An arginine on one strand of the target stands beside a short loop, near a helical surface of small polar and nonpolar side chains. This site belongs to an archaeal HTH arsR-type domain-containing protein, and the binder is an 86-residue minibinder. All structures and binding outcomes here come from computer modelling, with nothing measured experimentally.

Target sequence: MNINEKSYSRLFQALADESRMKIILEIREEEKSVTEICSSTGLEQSSVSHHLKCLTNCGFAERRVEGNRRFYSANSSVLDELFSTIDRHIENHRKGIYTCEVLDSE

Starting binder: HESAAERRKRVEKKGLENEGEIHELFKEVARNNGSDDEIDAEVAMEITMELILDAPEPVSAETVRKHQKDKFSDEQAEKLLDLLYN

Structure prediction before any mutation:
């Protein structure tokens, strides 16, 4: 199956949720248990579970087993390159991105 | 005679000894509530274990059921506490 517009759209949908992005940024800084993710993001158990399923299935999060706990980390091999490029793009187009009326209406 | 701190250490030890059984119990609870996703079971497991470990008194099956919004049956809550307290 070839990479096409649906492939890209699905991938960016995984990243387009503010709660999911908050989780990504937290676990990219340092791996965290579920309890730590709930505490640091302020999200409820069901919301964290929902977002971790999405992030893990899409390959943006990985988990490590330790006893009864699971520690989640960001997939840095993908996210470091991606965010490096995205950060530069945001810096170069900040005004247009911030003031886009189409994004405001979605 | 057992202090809260001594109970916590004993429950932690039992939790590690019975990790596989506890994990399977939470997967059964999740399936009974419509989920086959291990992440749902594991999130519930960590939150519930925190409740039990941090409690100043031994936790009842009713407390487990209410904390998890009645997703546990009476038997499942009793089994969890048996694995951790006995």
């Amino acid at each position: 199956m070839n990479i096409n517009e649906k492939s890209y759209s699905r991938l960016f949908q995984a990243l387009a949720d503010e709660s999911r992005m908050k989780i990504i940024l937290e676990i990219r800084e340092e791996e965290k248990s579920v309890t730590e993710i709930c505490s640091s993001t302020g999200l409820e158990q069901s919301s964290v579970s929902h977002h971790l399923k999405c992030l893990t299935n899409c390959g943006f999060a990985e988990r490590r087993v330790e006893g009864n706990r699971r520690f989640y980390s960001a997939n840095s091999s993908v996210l470091d390159e991606l965010f490096s490029t995205i950060d530069r793009h945001i810096e170069n187009h900040r005004k247009g991105i911030y003031t886009c009326e189409v994004l405001d209406s979605e | 005679h057992e202090s809260a701190a001594e109970r916590r250490k004993r429950v932690e030890k039992k939790g590690l000894e019975n990790e596989g059984e506890i994990h399977e119990l939470f997967k059964e609870v999740a399936r009974n509530n419509g989920s086959d996703d291990e992440i749902d079971a594991e999130v519930a497991m960590e939150i519930t274990m925190e409740l039990i470990l941090d409690a100043p008194e031994p936790v009842s099956a009713e407390t487990v059921r209410k904390h998890q919004k009645d997703k546990f049956s009476d038997e499942q809550a009793e089994k969890l506490l048996d694995l951790l307290y006995n």

The binder meets the site mainly through helix 2. Each variant is made from, and compared with, the current lead, which is initially the starting design. Substitutions always refer to the binder.

## Variant 1: positions 16 and 46

What follows from L16V in helix 1 and E46K in helix 2? The variant ranks far worse, with no reliable pose. Binder Leu16 only grazed the target, but Glu46 hydrogen-bonded to target Ser33 and Thr35 and to the backbone of Val34 and Thr35. Lysine cannot accept those bonds, making it the likelier cause.

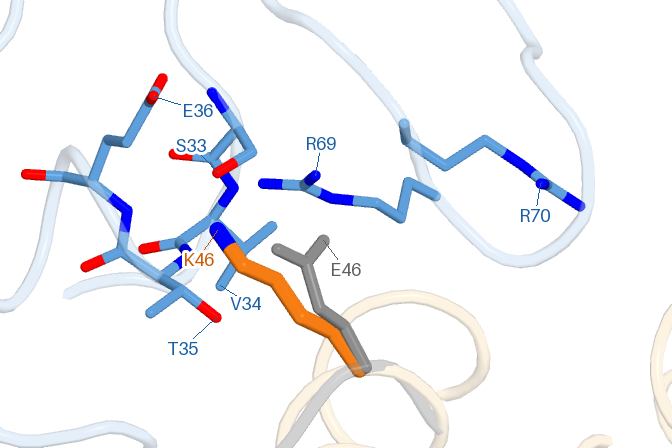
E46K, overlaid on the earlier pose near target Ser33, Val34 and Thr35, with the old side chain gray, the new one orange and target residues blue. Only one of the repeated predictions is pictured each time, with dashes for its possible hydrogen bonds; the description keeps to bonds found in a majority of the models.

## Variant 2: positions 19, 23 and 40

How do E19Q and H23Q in helix 1 fare with D40E in helix 2? They underperform badly in silico, and the complex cannot be modelled with confidence. Binder Glu19 had paired with target Arg70, which His23 hardly reached, while Asp40 bonded to target Ser49 and Lys53. Lengthening Asp40 may upset that geometry, but no substitution is isolated.

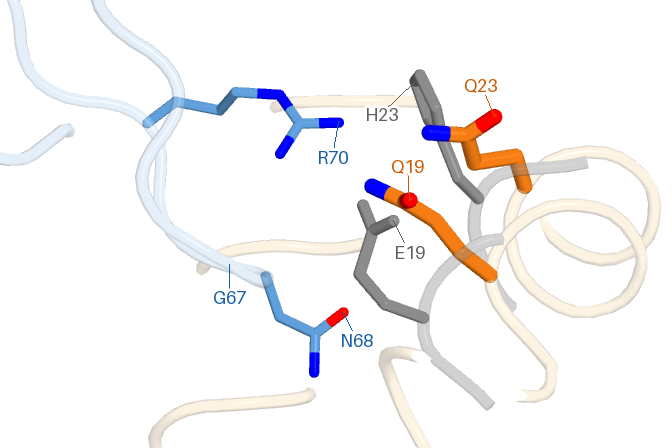
E19Q and H23Q near target Gly67, Asn68 and Arg70.

## Variant 3: position 49

What does M49F do in helix 2? Predicted binding is reduced, and the pose becomes uncertain. Binder Met49 only brushed target Asn68, so its contacts do not explain the loss.

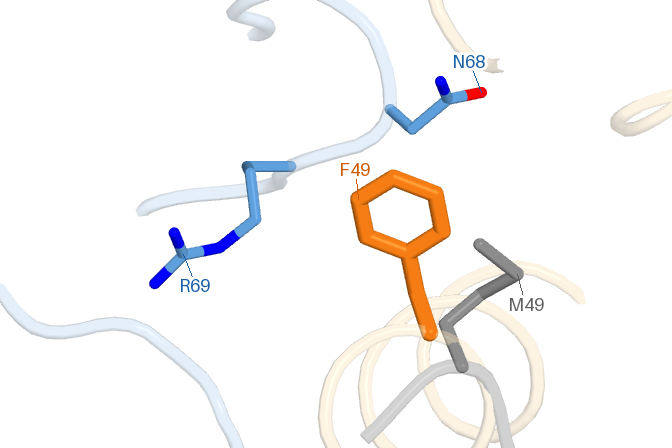
M49F beside target Asn68 and Arg69.

## Variant 4: position 47

How does I47M, also in helix 2, compare? It outperforms the starting design in silico and becomes the current lead. Binder Ile47 touched only target Gln45, whereas methionine also reaches Val34 and Cys38. Its long, flexible chain plausibly settles well against this partly nonpolar patch.

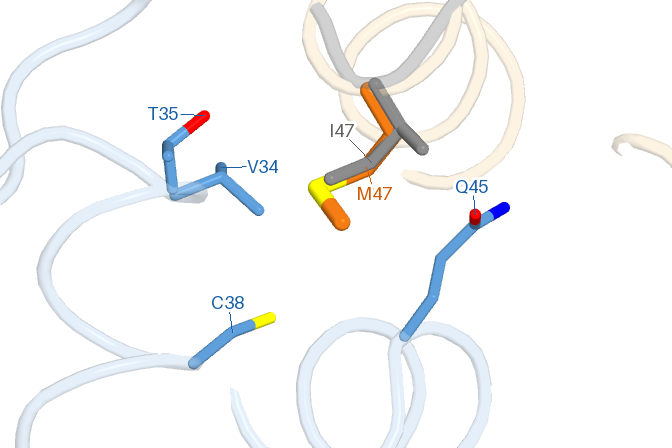
I47M with target Val34, Cys38 and Gln45.

## Variant 5: positions 19, 39 and 49

What happens with E19R, I39T and M49L together? They are predicted to weaken binding sharply, and no dependable pose emerges. Binder Ile39, in helix 2, had nestled against target Leu52, Lys53, Thr56 and Arg63, and threonine offers less nonpolar surface. E19R also puts a positive charge where an acid faced target Arg70. Either could contribute, as could the peripheral M49L.

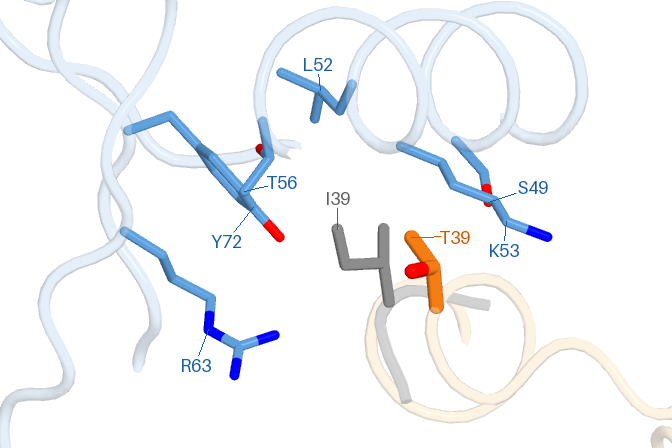
I39T among target Leu52, Lys53, Thr56 and Arg63.

## Variant 6: positions 42, 44 and 68

Where do E42Q and A44F in helix 2, plus Q68Y in helix 3, rank? Far worse, with the binder's placement unresolved. Binder Glu42 loses the charge that bridged target Arg63 and Arg70. Two aromatic rings also replace Ala44, which skimmed target Gln45, and Gln68, which hydrogen-bonded to it. Their separate effects are unknown.

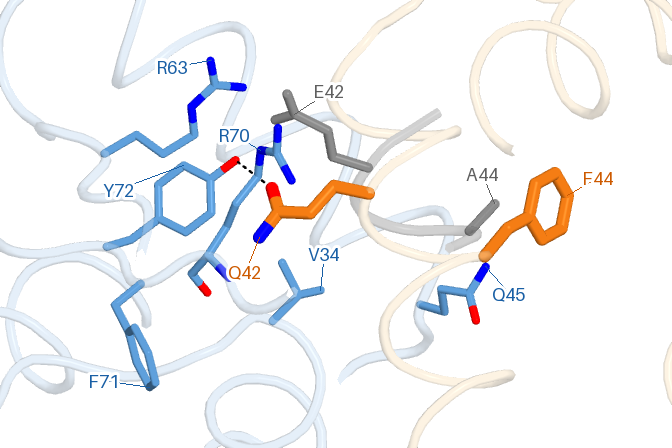
E42Q and A44F near target Gln45, Arg63 and Arg70.

## Variant 7: positions 19 and 46

What if E19D and E46D shorten two acids? Predicted binding is greatly reduced, and the model finds no convincing arrangement. Both charges remain, but each sits one carbon closer to the binder's backbone, possibly too far from target Arg70 and the Ser33 to Thr35 stretch, respectively.

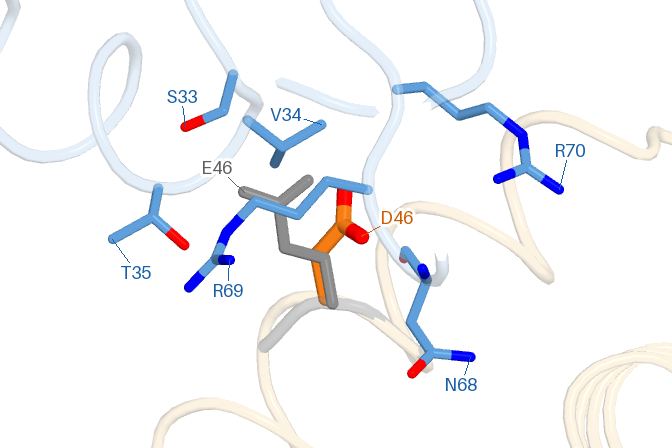
E46D, laid onto the earlier pose, near target Ser33, Val34 and Thr35.

## Variant 8: position 46

How does E46D fare alone? It too ranks far worse and lacks a trustworthy pose. This substitution is therefore enough to account for the previous result. In this lead, the binder's hydrogen bonds around target Thr35 seem to depend on glutamate's reach.

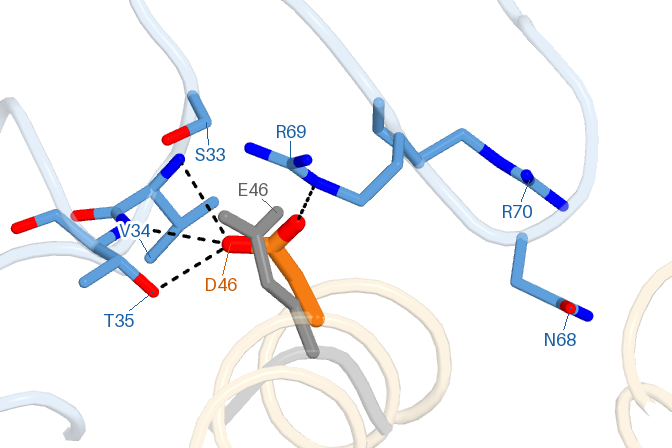
E46D beside target Ser33, Thr35 and Arg69.

## Variant 9: position 46

What is the effect of E46Y? It is predicted to destabilize the complex severely, leaving no clear pose. Tyrosine replaces the binder's compact carboxylate with a large neutral ring, probably a poor match for the backbone donors of target Val34 and Thr35.

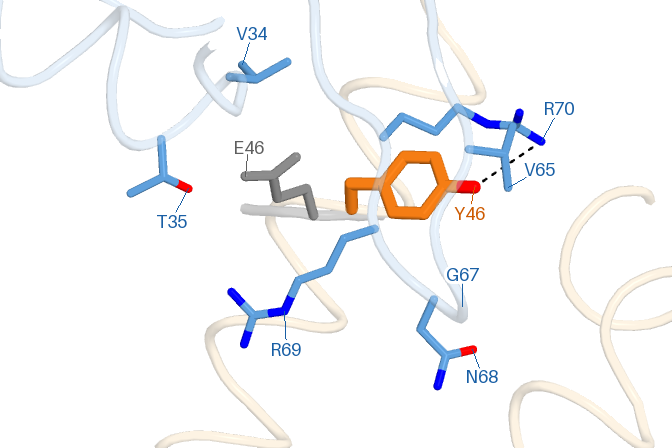
E46Y near target Val34, Thr35 and Arg69.

## Variant 10: positions 46 and 49

Does pairing E46Y with M49Q change the picture? No, the pair underperforms just as clearly in silico, ranking far below the current lead without a settled pose. A polar glutamine at binder position 49, on the fringe by target Asn68, evidently does not make up for replacing Glu46.

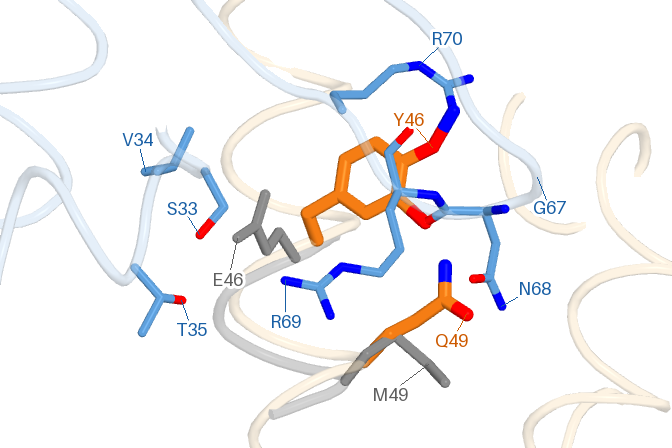
E46Y and M49Q near target Thr35, Asn68 and Arg69.

## Variant 11: positions 15, 19 and 42

How do G15H and E19Y in helix 1 combine with E42D? Predicted binding falls steeply, and the docking is unreliable. Binder Gly15 lay close to target Asn68, where histidine may be crowded. Of the two acids that paired with target Arg70, one is removed and the other shortened. Any of these could matter.

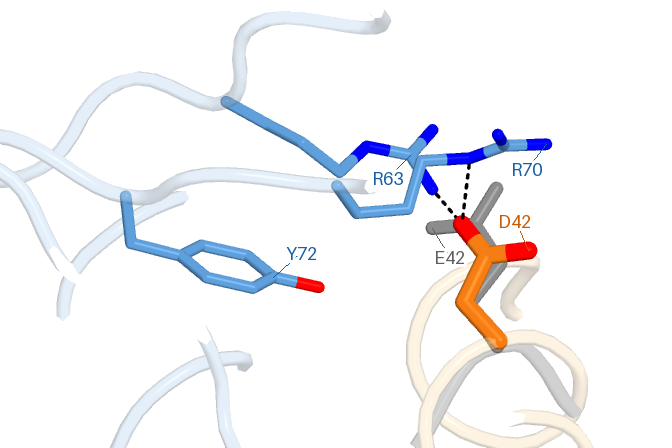
E42D with target Arg63, Arg70 and Tyr72.

## Variant 12: positions 19, 37 and 50

What comes of E19Q, D37S in the loop before helix 2, and E50T within that helix? The trio is predicted to strengthen binding and becomes the current lead. Binder Gln19 gives up the salt bridge to target Arg70 and rests against Gly67, while Ser37 largely withdraws from target Lys53. Binder Thr50 hydrogen-bonds to target Thr35, where glutamate had leaned on it and paired with Arg69. That new bond may help, though the credit cannot be divided.

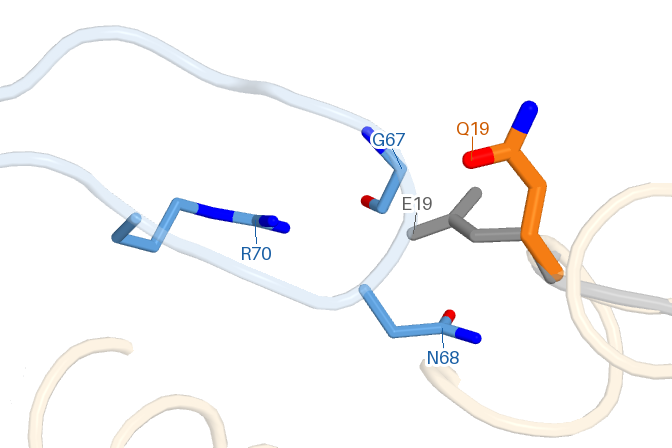
E19Q near target Gly67, Asn68 and Arg70.

## Variant 13: positions 19, 46 and 47

What do Q19E, E46D and M47V do together? They rank better, and all three are carried forward. Binder Glu19 stays against target Gly67, and Val47 keeps only the Gln45 contact. Binder Asp46 lets go of target Ser33 but holds hydrogen bonds to Thr35 and the Arg70 backbone, and gains a salt bridge to Arg69.

E46D was heavily penalized alone, so context matters. Smaller neighbours at binder positions 47 and 50 may let the helix sit close enough for aspartate.

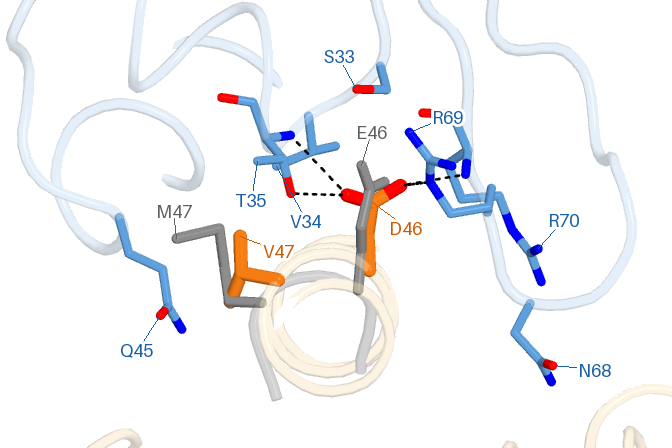
E46D and M47V near target Thr35, Gln45, Arg69 and Arg70.

## Variant 14: position 47

How does V47F perform? Predicted binding is much reduced. The ring adds target Thr35 and Cys38 to valine's Gln45 contact, but binder Asp46 no longer lies against target Arg69. A rigid ring may displace the helix where flexible methionine could adapt, so extra contact need not be a gain.

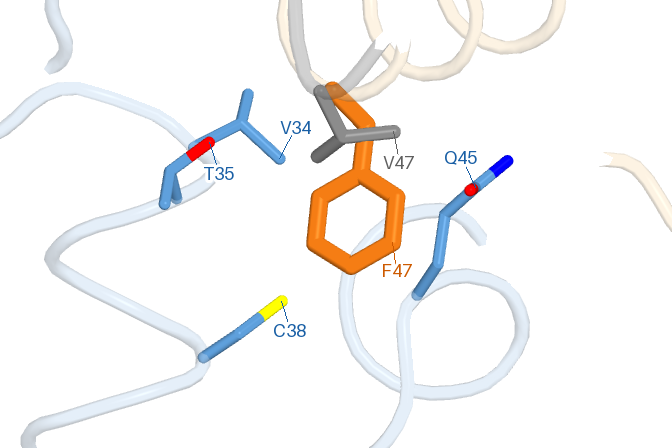
V47F with target Thr35, Cys38 and Gln45.

## Variant 15: position 37

What does S37L do in the loop? It ranks worse. Leucine presses against target Lys53, which serine scarcely touched, but binder Asp40 loses its salt bridge to that lysine and Ile39 loses contact with target Thr56. The leucine appears to draw Lys53 away from a more useful partner.

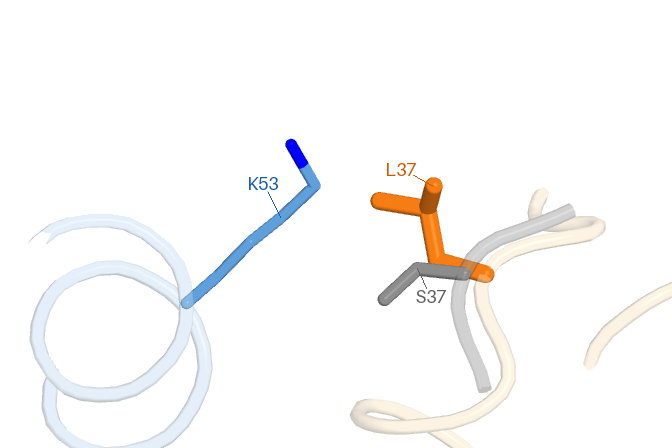
S37L beside target Lys53.

## Variant 16: positions 49 and 51

How do M49F and L51F in helix 2 fare as a pair? Predicted binding is improved, giving a new current lead. Binder Phe49 lies against target Asn68, as methionine did in the preceding lead, and position 51 makes no lasting target contact with either side chain. Binder Asp46 loses its salt bridge to target Arg69, and binder Arg8 comes near that like charge. These contacts do not explain the gain, and M49F alone ranked worse on the starting design.

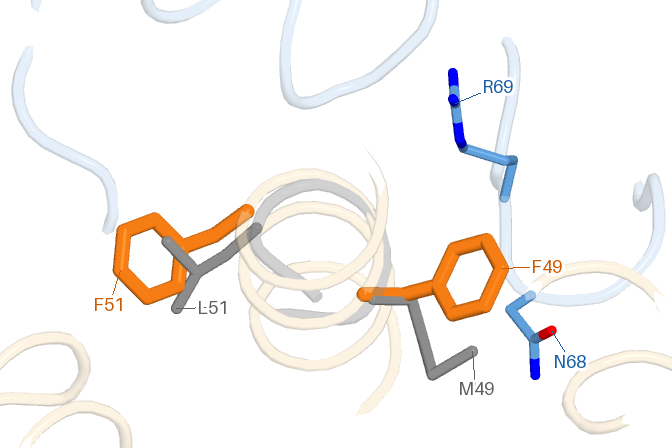
M49F and L51F, shown with target Asn68 and Arg69.

## Variant 17: position 45

What does M45E in helix 2 bring? Predicted binding is essentially unchanged, so the current lead stays. Glutamate keeps methionine's contact with target Asn68 and adds a hydrogen bond to it and a salt bridge to Arg70. Binder Glu38 also pairs with target Arg63. The cost of pulling charges out of water may cancel these gains.

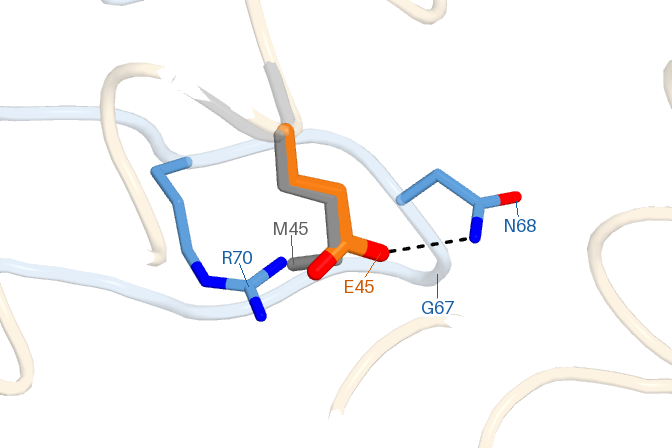
M45E near target Gly67, Asn68 and Arg70.

## Variant 18: position 42

What happens with E42Q by itself? The variant underperforms by a wide margin in silico, and no credible pose remains. Glutamine is nearly the size of binder Glu42 but cannot form its salt bridges to target Arg63 and Arg70, which points to charge as the key property.

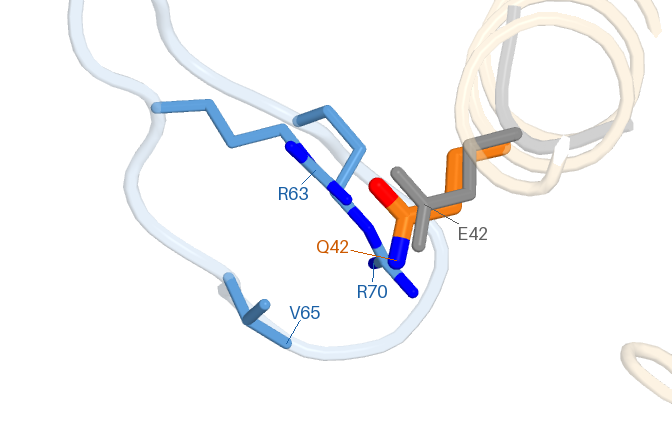
E42Q, placed on the earlier pose, with target Arg63 and Arg70.

## Variant 19: positions 39 and 46

How do I39L and D46S compare with the current lead? They are predicted to weaken binding. Binder Leu39 trades target Thr56 for Ser49. Binder Ser46 keeps a hydrogen bond to the target's Arg70 backbone, but both it and binder Thr50 lose their bonds to target Thr35. That thinner network may explain the drop, though I39L could share the blame.

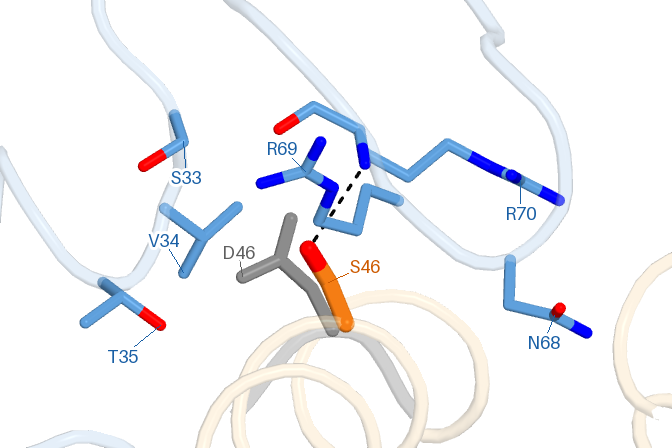
D46S near target Val34, Thr35, Arg69 and Arg70.

## The final design

The best design overall is variant 16, which ranks far better than the start and has a confidently predicted interface. It carries D37S, E46D, I47V, M49F, E50T and L51F.

Final binder: HESAAERRKRVEKKGLENEGEIHELFKEVARNNGSDSEIDAEVAMDVTFTFILDAPEPVSAETVRKHQKDKFSDEQAEKLLDLLYN

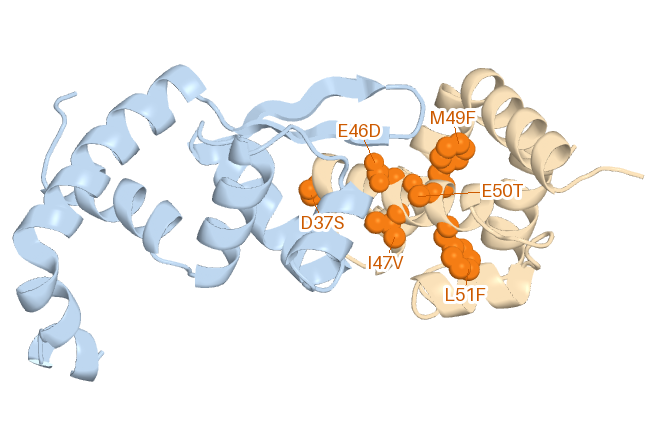
The final complex, with the target pale blue, the binder pale orange and side chains that differ from the start as orange spheres.

## What this target wants

The predictions favor two acidic anchors on binder helix 2. Glu42 bridges target Arg63 and Arg70, and position 46 needs a carboxylate that can hydrogen-bond around target Thr35. Glutamate serves in the earlier leads, while aspartate is favored only in a background that includes Val47 and Thr50.

Around these anchors, the best models keep nonpolar Ile39 against target Leu52, Lys53 and Thr56, and Val43 against target Val34, Gln45 and Ser49. Binder Asp40 pairs with target Lys53, and Thr50 hydrogen-bonds to target Thr35. Position 47 suits a nonaromatic hydrophobic side chain. Position 19 accepts glutamate or glutamine, position 45 accepts methionine or glutamate, and the effect of phenylalanine at 49 depends on context.

The predictions argue against removing the charge at 42, placing tyrosine or probably lysine at 46, and adding phenylalanine at 47 or leucine at 37. New contacts appear to be worth little when they disturb the existing polar network.